Mutating a nanobody against a BON domain-containing protein

The target was a BON domain-containing protein from Enterobacteriaceae.

Target sequence: HADRHDSNEPVTDTWITTKVKADLLASSNVPGTEIKVETVNGVVSLSGTVASQAEKDKAVTTAKGIKGVTRVDAAALKVSAAAKR

Starting nanobody, numbered sequentially along the chain: QVQLVESGGGLVQAGGSLRLSCAASRSGLTFLLMGWYRQAPGKQRELVADIAREGGTDYADSVKGRFTIARDNAKNTAYLQMNSLKPEDTAVYYCNAVGKSNLNRMLWGQGTQVTVSS

Predicted structure:
């Protein structure tokens, strides 16, 4: 299950998740409510659905810019033109 | 529902100070993050500062050393102390918060005008 948290620094990971989520929600170019964010040992996992590759790229760039992020895994973030359904 | 109530804005001369406050309209809420964004006319909204429930802070480079953010978790209130104000700090300042029960939604205040005259 992707929600399992085996982090050695859970407070730091929680802060990273919150900051990534906040920055995605503040962006007008990314559907922040459609993206699930999880962080384990500085690795941010993005999942969900966005409407375009441009939105996926922006979400990844936003997450990479957060202090403490070592890697972004967006394999579960799908691009679909019908994402708003 | 829950609203963020901002206060403390106004007109100040360059070099002066202001203290912004932001309080939730209801008690008993848990905010993982509280902070301020600002937007000047014709500009994009930008992060000014935020503070995590556990005390971690983040500041825009343009305000580091001049602005200090703090929070009172018991009162669900954040404070932004703005010192050494410059005309380029002129903007509408919007308080925001991310709640534990509303992780998919950022709450925004109504905005408070800060004007710094030269």
């Amino acid at each position: 299950h992707a929600d399992r948290h085996d982090s050695n620094e859970p407070v730091t990971d929680t802060w990273i998740t919150t900051k990534v989520k906040a920055d995605l929600l503040a962006s007008s170019n990314v559907p922040g409510t459609e993206i699930k964010v999880e962080t384990v040992n500085g690795v941010v996992s993005l999942s969900g659905t966005v409407a375009s590759q441009a939105e996926k790229d922006k979400a990844v760039t936003t997450a990479k810019g957060i202090k403490g992020v070592t890697r972004v895994d967006a394999a579960a973030l799908k691009v679909s033109a019908a994402a708003k359904r | 529902q829950v609203q963020l109530v901002e206060s403390g804005g106004g007109l100040v001369q360059a070099g002066g100070s202001l203290r912004l406050s932001c309080a939730a309209s209801r008690s008993g809420l848990t905010f993982l993050l509280m902070g301020w964004y600002r937007q000047a006319p014709g500009k994009q909204r930008e992060l000014v500062a935020d503070i995590a429930r556990e005390g971690g802070t983040d500041y825009a480079d343009s305000v580091k050393g001049r602005f200090t953010i703090a929070r009172d978790n018991a009162k669900n209130t954040a404070y932004l102390q703005m010192n050494s104000l410059k005309p380029e700090d002129t903007a509408v300042y919007y308080c925001n918060a991310v709640g534990k029960s509303n992780l998919n939604r950022m709450l925004w205040g109504q905005g408070t005008q800060v004007t710094v005259s030269s």

All structures and binding effects described here were predicted by computation, and none is an experimental result.

1. The first design combined L32Y/N104Y. In the starting nanobody, which served as the baseline, Leu32 of CDR1 grazed target Thr18, while Asn104 of CDR3 lay against target Lys21 and hydrogen-bonded to it. The pair was predicted to weaken binding and was dropped. No reliable binding pose emerged, so the cause was uncertain, although a bulky tyrosine would be unlikely to reproduce the hydrogen bond of a short amide.

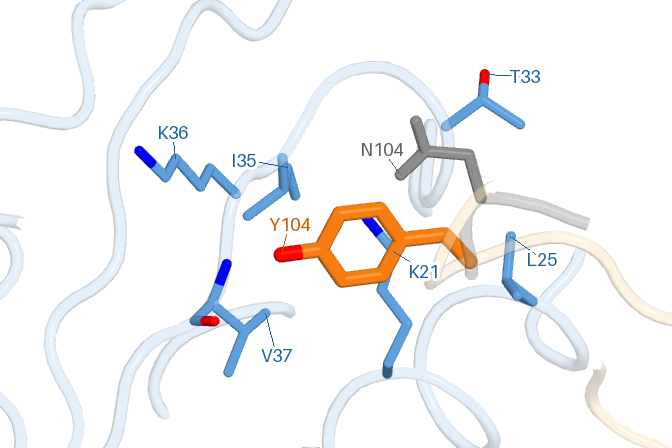
N104Y is overlaid on the baseline pose near target Lys21, Leu25 and Thr33, with the old side chain gray, the new one orange and target residues blue. The close-ups each come from a single predicted structure, whose polar contacts are dashed; the description keeps to bonds found in a majority of the models.

2. L33V/R105Y changed Leu33 in CDR1, which rested on target Thr18 and Lys19, and Arg105 in CDR3, which only brushed target Leu25. The combination was predicted to be harmful, and the baseline stood. The nanobody could not be placed with confidence. Valine may have been too short to reach the target helix, but its effect could not be separated from that of R105Y.

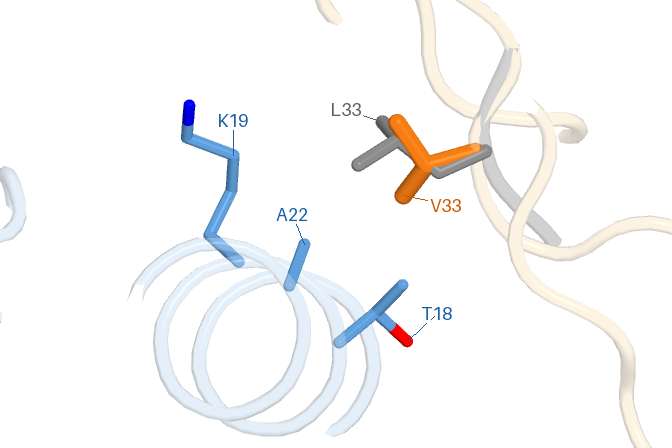
L33V is overlaid on the baseline pose beside target Thr18, Lys19 and Ala22.

3. K100A/M106L altered two CDR3 residues. Lys100 had no persistent contact with the target, whereas Met106 lay across target Ala22, Leu25 and Ala26. This design was predicted to strengthen binding and became the baseline. Leu106 kept the contacts with Leu25 and Ala26 but not Ala22, and binder Asp50 now sat near the like-charged target Asp23. These contacts did not explain the gain, though a less flexible leucine might settle on a nonpolar patch at a lower entropic cost than methionine.

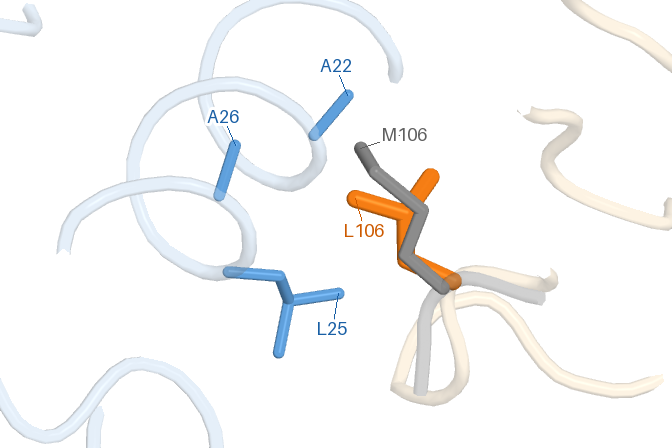
M106L is shown with target Ala22, Leu25 and Ala26.

4. Next came L33F/G56I. In the baseline, binder Leu33 leaned on target Lys19, and Gly56 of CDR2 had no steady partner. Predicted to be helpful, both mutations were carried forward. Phe33 reached target Trp15, Thr18 and Lys19, and Ile56 met target Val11 and Trp15, although binder Asn104 no longer packed against target Lys21. The two larger hydrophobic side chains probably helped by burying more of the tryptophan ring, but their separate shares were unknown.

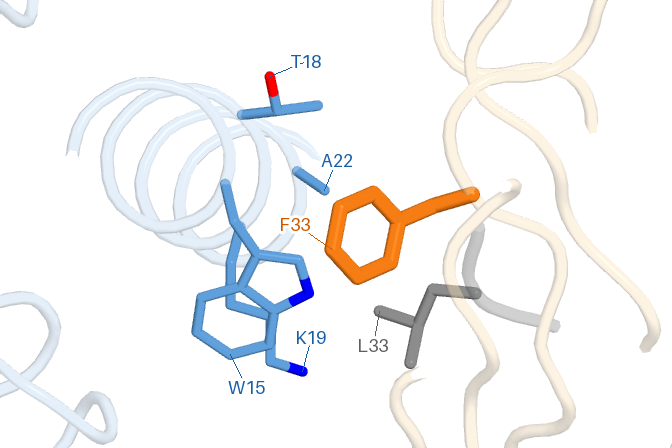
L33F is shown with target Trp15, Thr18, Lys19 and Ala22.

5. The single mutation V98I enlarged a CDR3 residue that sat against target Ala22. It was predicted to strengthen binding and joined the baseline. Ile98 touched the same alanine, so no new partner accounted for the gain. The extra carbon plausibly filled the space beside the helix more snugly while preserving the branched, nonpolar character of valine.

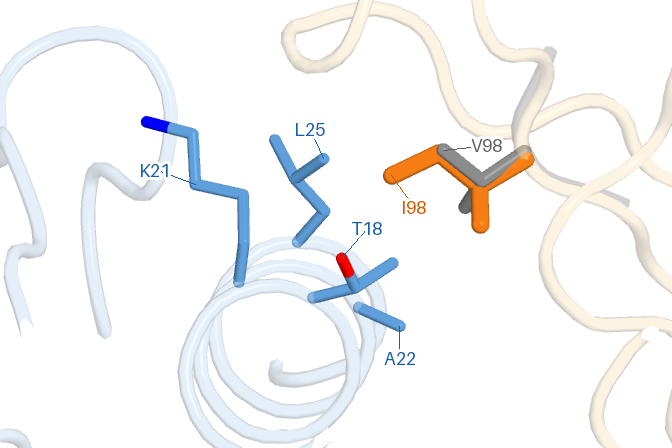
V98I is shown with target Thr18, Lys21, Ala22 and Leu25.

6. E54G/D58E/R105Q involved two loops. In CDR2, Glu54 skimmed target Trp15, and Asp58 lay against target Lys19 in a salt bridge. In CDR3, Arg105 made slight contact with target Leu25. Together the mutations were predicted to be helpful, and all three entered the baseline. The pose shifted: binder Gly54 formed backbone hydrogen bonds with target Ser7 and Glu9, binder Gly55 also bonded to Glu9, and binder Leu32 and Ala52 closed onto Trp15. Glu58 kept the salt bridge, though near the like charge of target Asp23, while Gln105 stayed marginal and binder Ile56 lost target Val11. A likely explanation was that replacing an acidic side chain with flexible glycine let the CDR2 backbone approach an acidic target loop.

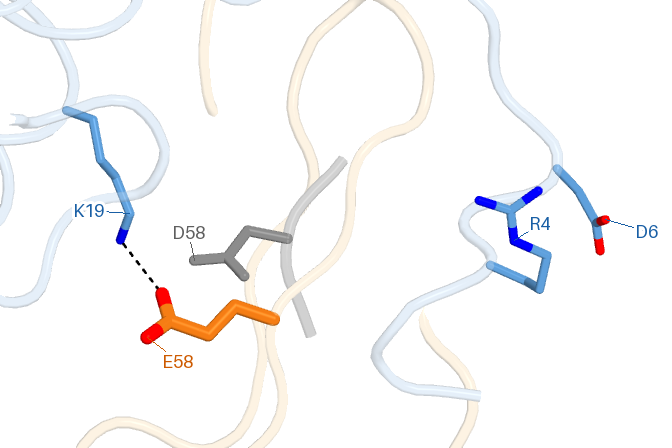
D58E is shown with target Arg4, Asp6 and Lys19.

7. F33Y/I56W/N96Y placed large aromatic residues in all three CDRs. Phe33 had covered target Trp15, Thr18 and Lys19. Ile56 had nestled against target Glu9, Trp15 and Lys67, with a backbone hydrogen bond to Glu9, and Asn96 had just reached target Ala26. The design was predicted to weaken binding greatly and was discarded. It gave no dependable pose. Crowding of a close-fitting interface was plausible, but no single mutation could be blamed.

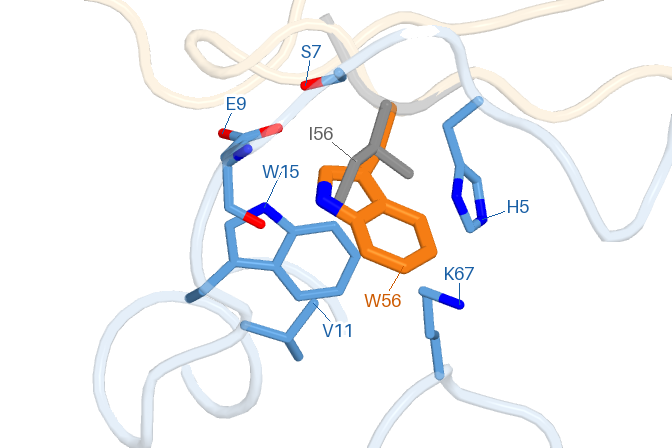
I56W is overlaid on the baseline pose near target Glu9, Trp15 and Lys67.

8. I56L/G99P/L106K changed the CDR2 isoleucine that met target Glu9, Trp15 and Lys67, along with two CDR3 residues: Gly99, which grazed target Thr18, and Leu106, which rested on target Leu25 and Ala26. The set was predicted to be very harmful and was not kept. With no trustworthy pose, explanations remained tentative. Lysine would bring a charge to a nonpolar patch, and proline could distort the backbone of CDR3.

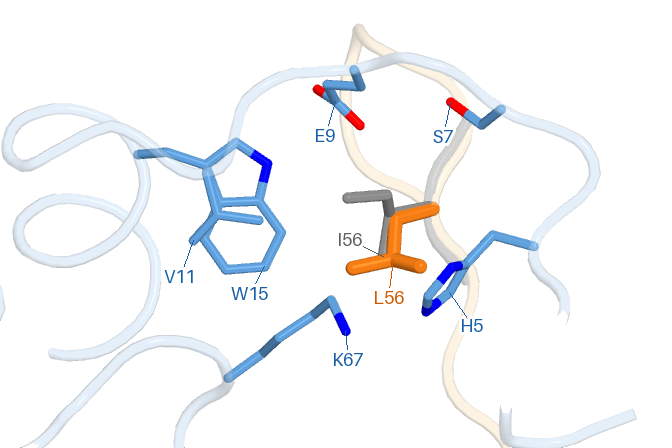
I56L is overlaid on the baseline pose near target Glu9, Val11, Trp15 and Lys67.

9. A52P/I56L lay wholly within CDR2, where Ala52 touched target Trp15 and Ile56 engaged target Glu9, Trp15 and Lys67. These mutations were predicted to weaken binding sharply, leaving the baseline unchanged. In a shifted pose, Pro52 had no stable contact and Leu56 only brushed Lys67. Binder Leu32 and Phe33 both lost Trp15, and Leu32 also lost target Thr18, although Phe33 gained target Ala22. A stiffer backbone, altered side-chain branching or both had apparently dislodged the cluster around the tryptophan.

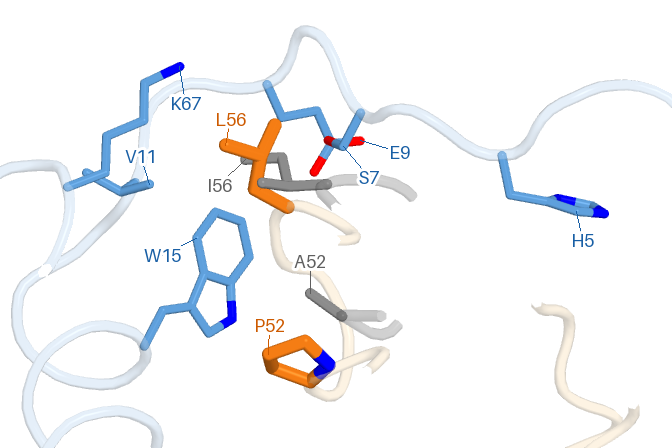
A52P/I56L is shown with target Glu9, Trp15 and Lys67.

10. F33Y/D50N added a hydroxyl to the CDR1 ring that lay on target Trp15, Thr18 and Lys19. It also neutralized Asp50 of CDR2, which formed a salt bridge with Lys19 close to target Asp23. The design was predicted to be strongly harmful and was set aside. Tyr33 traded Thr18 for target Ala22, and Asn50 touched Lys19 without a salt bridge. Binder Leu32 lost Trp15 and Thr18, and binder Gly54 lost its bond to target Glu9. The ion pair may have been worth more than any relief of repulsion from Asp23, or the hydroxyl may have upset the neighboring packing.

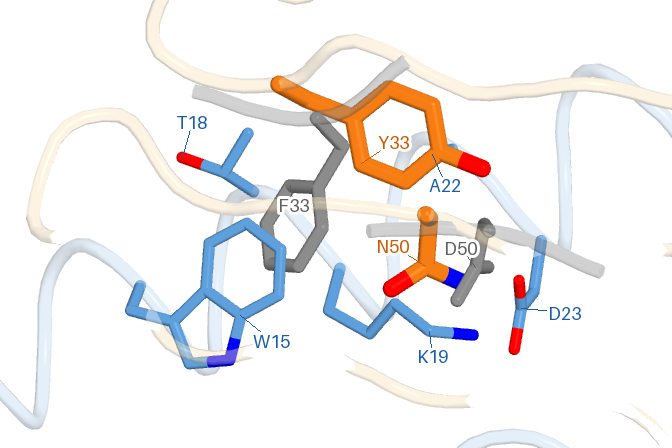
F33Y/D50N is shown with target Trp15, Thr18, Lys19, Ala22 and Asp23.

11. G28T/G54D replaced two glycines. Gly28 in CDR1 had no lasting target contact, while Gly54 in CDR2 made backbone hydrogen bonds to target Ser7 and Glu9. The pair was predicted to weaken binding and was rejected. Thr28 found no steady partner, and Asp54 merely skimmed target Trp15. Binder Gly55 and Ile56 lost their bonds to Glu9, and binder Leu32 left Trp15. Because Asp54 resembled the original Glu54 in its contacts, an acidic side chain here seemed to hold the two loops apart, through bulk or charge.

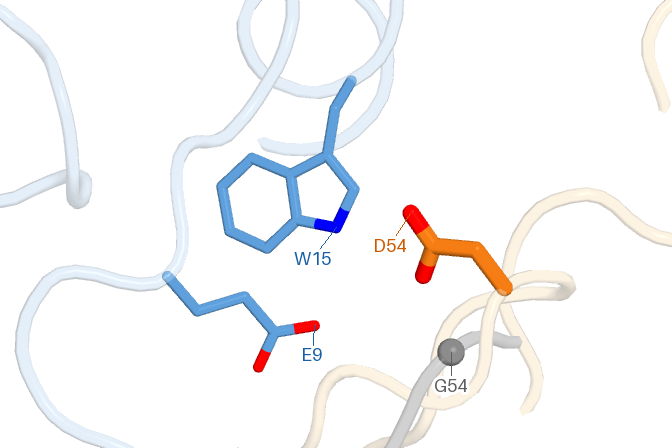
G54D is shown with target Glu9 and Trp15.

12. F33L/I56R/I98V restored two starting residues and put arginine in CDR2. Phe33 had contacted target Trp15, Thr18 and Lys19; Ile56, target Glu9, Trp15 and Lys67; and Ile98, target Thr18 and Ala22. Predicted to be very harmful, the design went no further. The pose moved, leaving Leu33 with Lys19, Arg56 with Trp15 and Val98 with Ala22. Binder Asp50 gained packing against Lys19, but binder Leu32 lost Trp15, and binder Gly54 and Gly55 lost their bonds to Glu9. The smaller side chains probably covered the helix less well, and arginine formed no compensating salt bridge with Glu9.

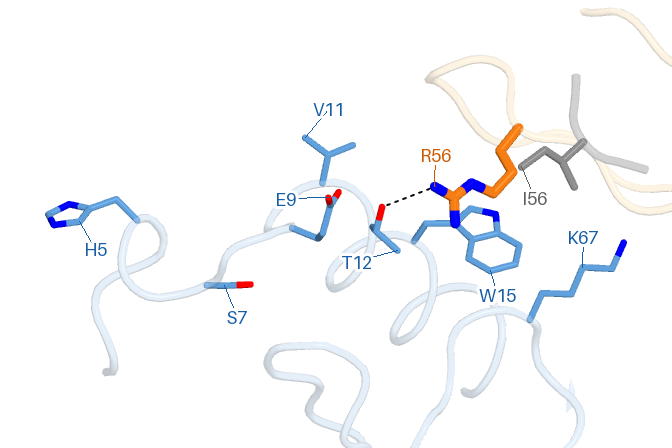
I56R is shown with target Glu9, Val11, Trp15 and Lys67.

13. F33D/L106Y changed binder Phe33, seated on target Trp15, Thr18 and Lys19, and binder Leu106, seated on target Leu25 and Ala26. The mutations were predicted to weaken binding severely, so the baseline was retained. The modelled complex was too uncertain to interpret. Aspartate presumably could not replace the broad nonpolar face of a ring, even with a lysine nearby, and tyrosine may have been too large for the leucine site.

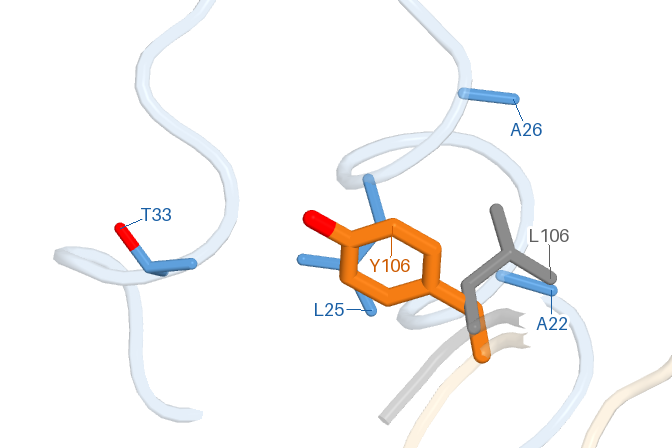
L106Y is overlaid on the baseline pose near target Ala22, Leu25, Ala26 and Thr33.

14. G54M/L106A added a side chain to the CDR2 glycine that bonded to target Ser7 and Glu9, and trimmed the CDR3 leucine that covered target Leu25 and Ala26. The result was predicted to be highly harmful, and neither mutation was adopted. No convincing pose was obtained. Methionine may have obstructed the approach of the loop even without a charge, while alanine may have left the nonpolar patch uncovered.

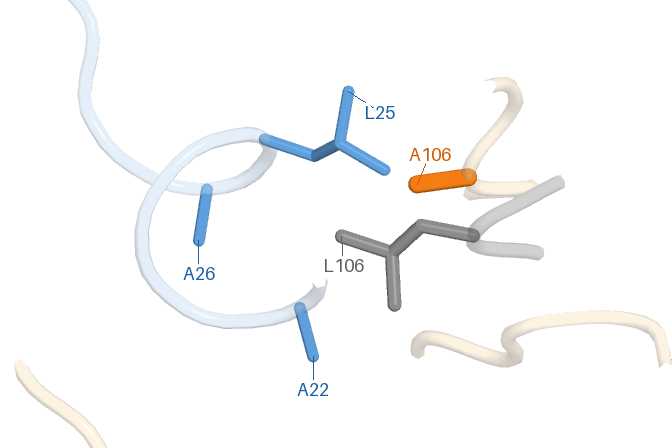
L106A is shown with target Ala22, Leu25 and Ala26.

15. F33L/G99R removed the CDR1 ring from target Trp15, Thr18 and Lys19 and replaced a CDR3 glycine that lightly touched Thr18. This design was predicted to weaken binding and did not replace the baseline. Leu33 kept Thr18 and Lys19 but missed Trp15, and Arg99 made no consistent contact. As the pose shifted, binder Asp50, Ile56 and Glu58 gained packing with target Lys19, Val11 and Trp15, respectively. However, binder Leu32 and Ala52 lost Trp15, and binder Gly54 lost its bond to target Glu9. The pattern suggested that Phe33 helped organize the cluster around the tryptophan, though the arginine could also have contributed.

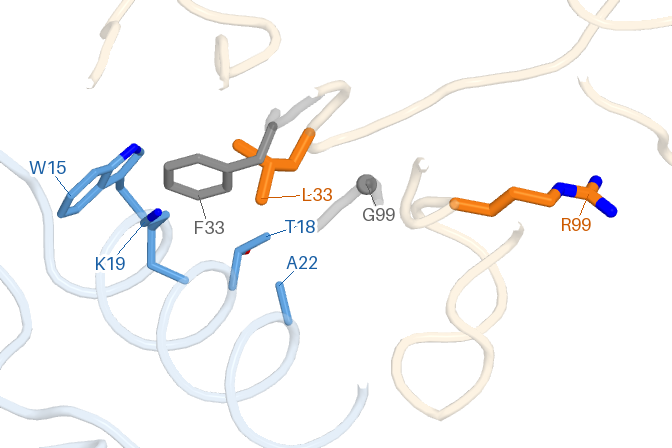
F33L/G99R is shown with target Trp15, Thr18, Lys19 and Ala22.

16. L32D/I56L/I98P altered one residue in each CDR. Leu32 had lain on target Trp15 and Thr18, Ile56 on target Glu9, Trp15 and Lys67, and Ile98 on target Thr18 and Ala22. The combination was predicted to weaken binding greatly and was abandoned. Its pose could not be established. A charge within the hydrophobic cluster and a proline in CDR3 were both plausible causes. Every design containing I56L had fared very poorly, but that mutation was never tested alone.

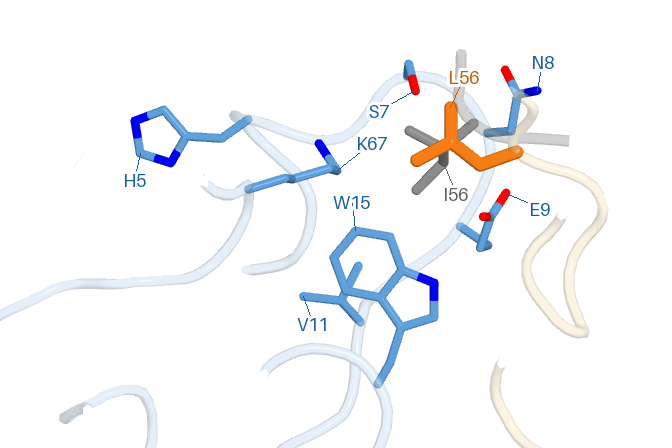
I56L is shown with target Ser7, Glu9, Trp15 and Lys67.

The best overall was design 6, which carried L33F/E54G/G56I/D58E/V98I/K100A/R105Q/M106L. Together these mutations were predicted to strengthen binding greatly over the starting nanobody, and the interface was modelled with confidence.

Final sequence: QVQLVESGGGLVQAGGSLRLSCAASRSGLTFLFMGWYRQAPGKQRELVADIARGGITEYADSVKGRFTIARDNAKNTAYLQMNSLKPEDTAVYYCNAIGASNLNQLLWGQGTQVTVSS

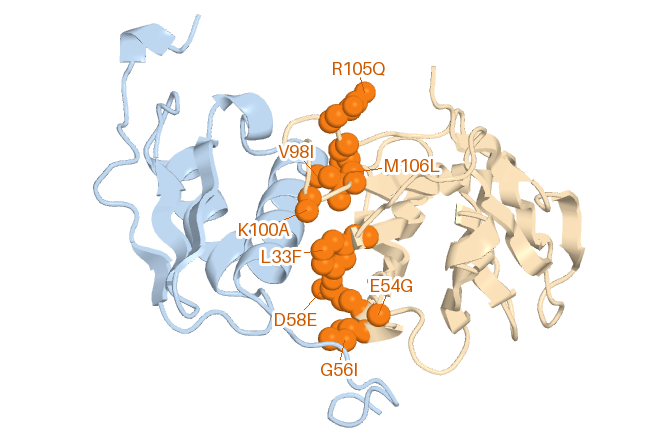
The whole final complex is shown with the target pale blue, the binder pale orange and the side chains that differ from the start as orange spheres.

The predictions favored a binder that surrounded target Trp15 with nonpolar side chains, supplied by Leu32, Phe33, Ala52 and Ile56. Beside this cluster, binder Gly54, Gly55 and Ile56 made backbone hydrogen bonds to target Glu9, with Gly54 also reaching target Ser7. Acidic residues at binder positions 50 and 58 paired with target Lys19 despite the nearby target Asp23. Along the helix, medium-sized aliphatic residues were favored: binder Ile98 on target Thr18 and Ala22, and binder Leu106 on target Leu25 and Ala26. Unchanged binder residues completed the interface, with Leu103 on target Thr18 and Lys21, Asn104 hydrogen-bonded to Lys21, and framework Tyr37 and Trp108 on Ala26.

The predictions disfavored binders that replaced Phe33 or Ile56, even with close relatives, gave position 54 a side chain, or neutralized Asp50. They also argued against charges at positions 32, 33 and 106, a much smaller or larger residue at 106, and proline at 52, 98 or 99. Since only V98I was tested alone, the other preferences rested on mutations made in combination.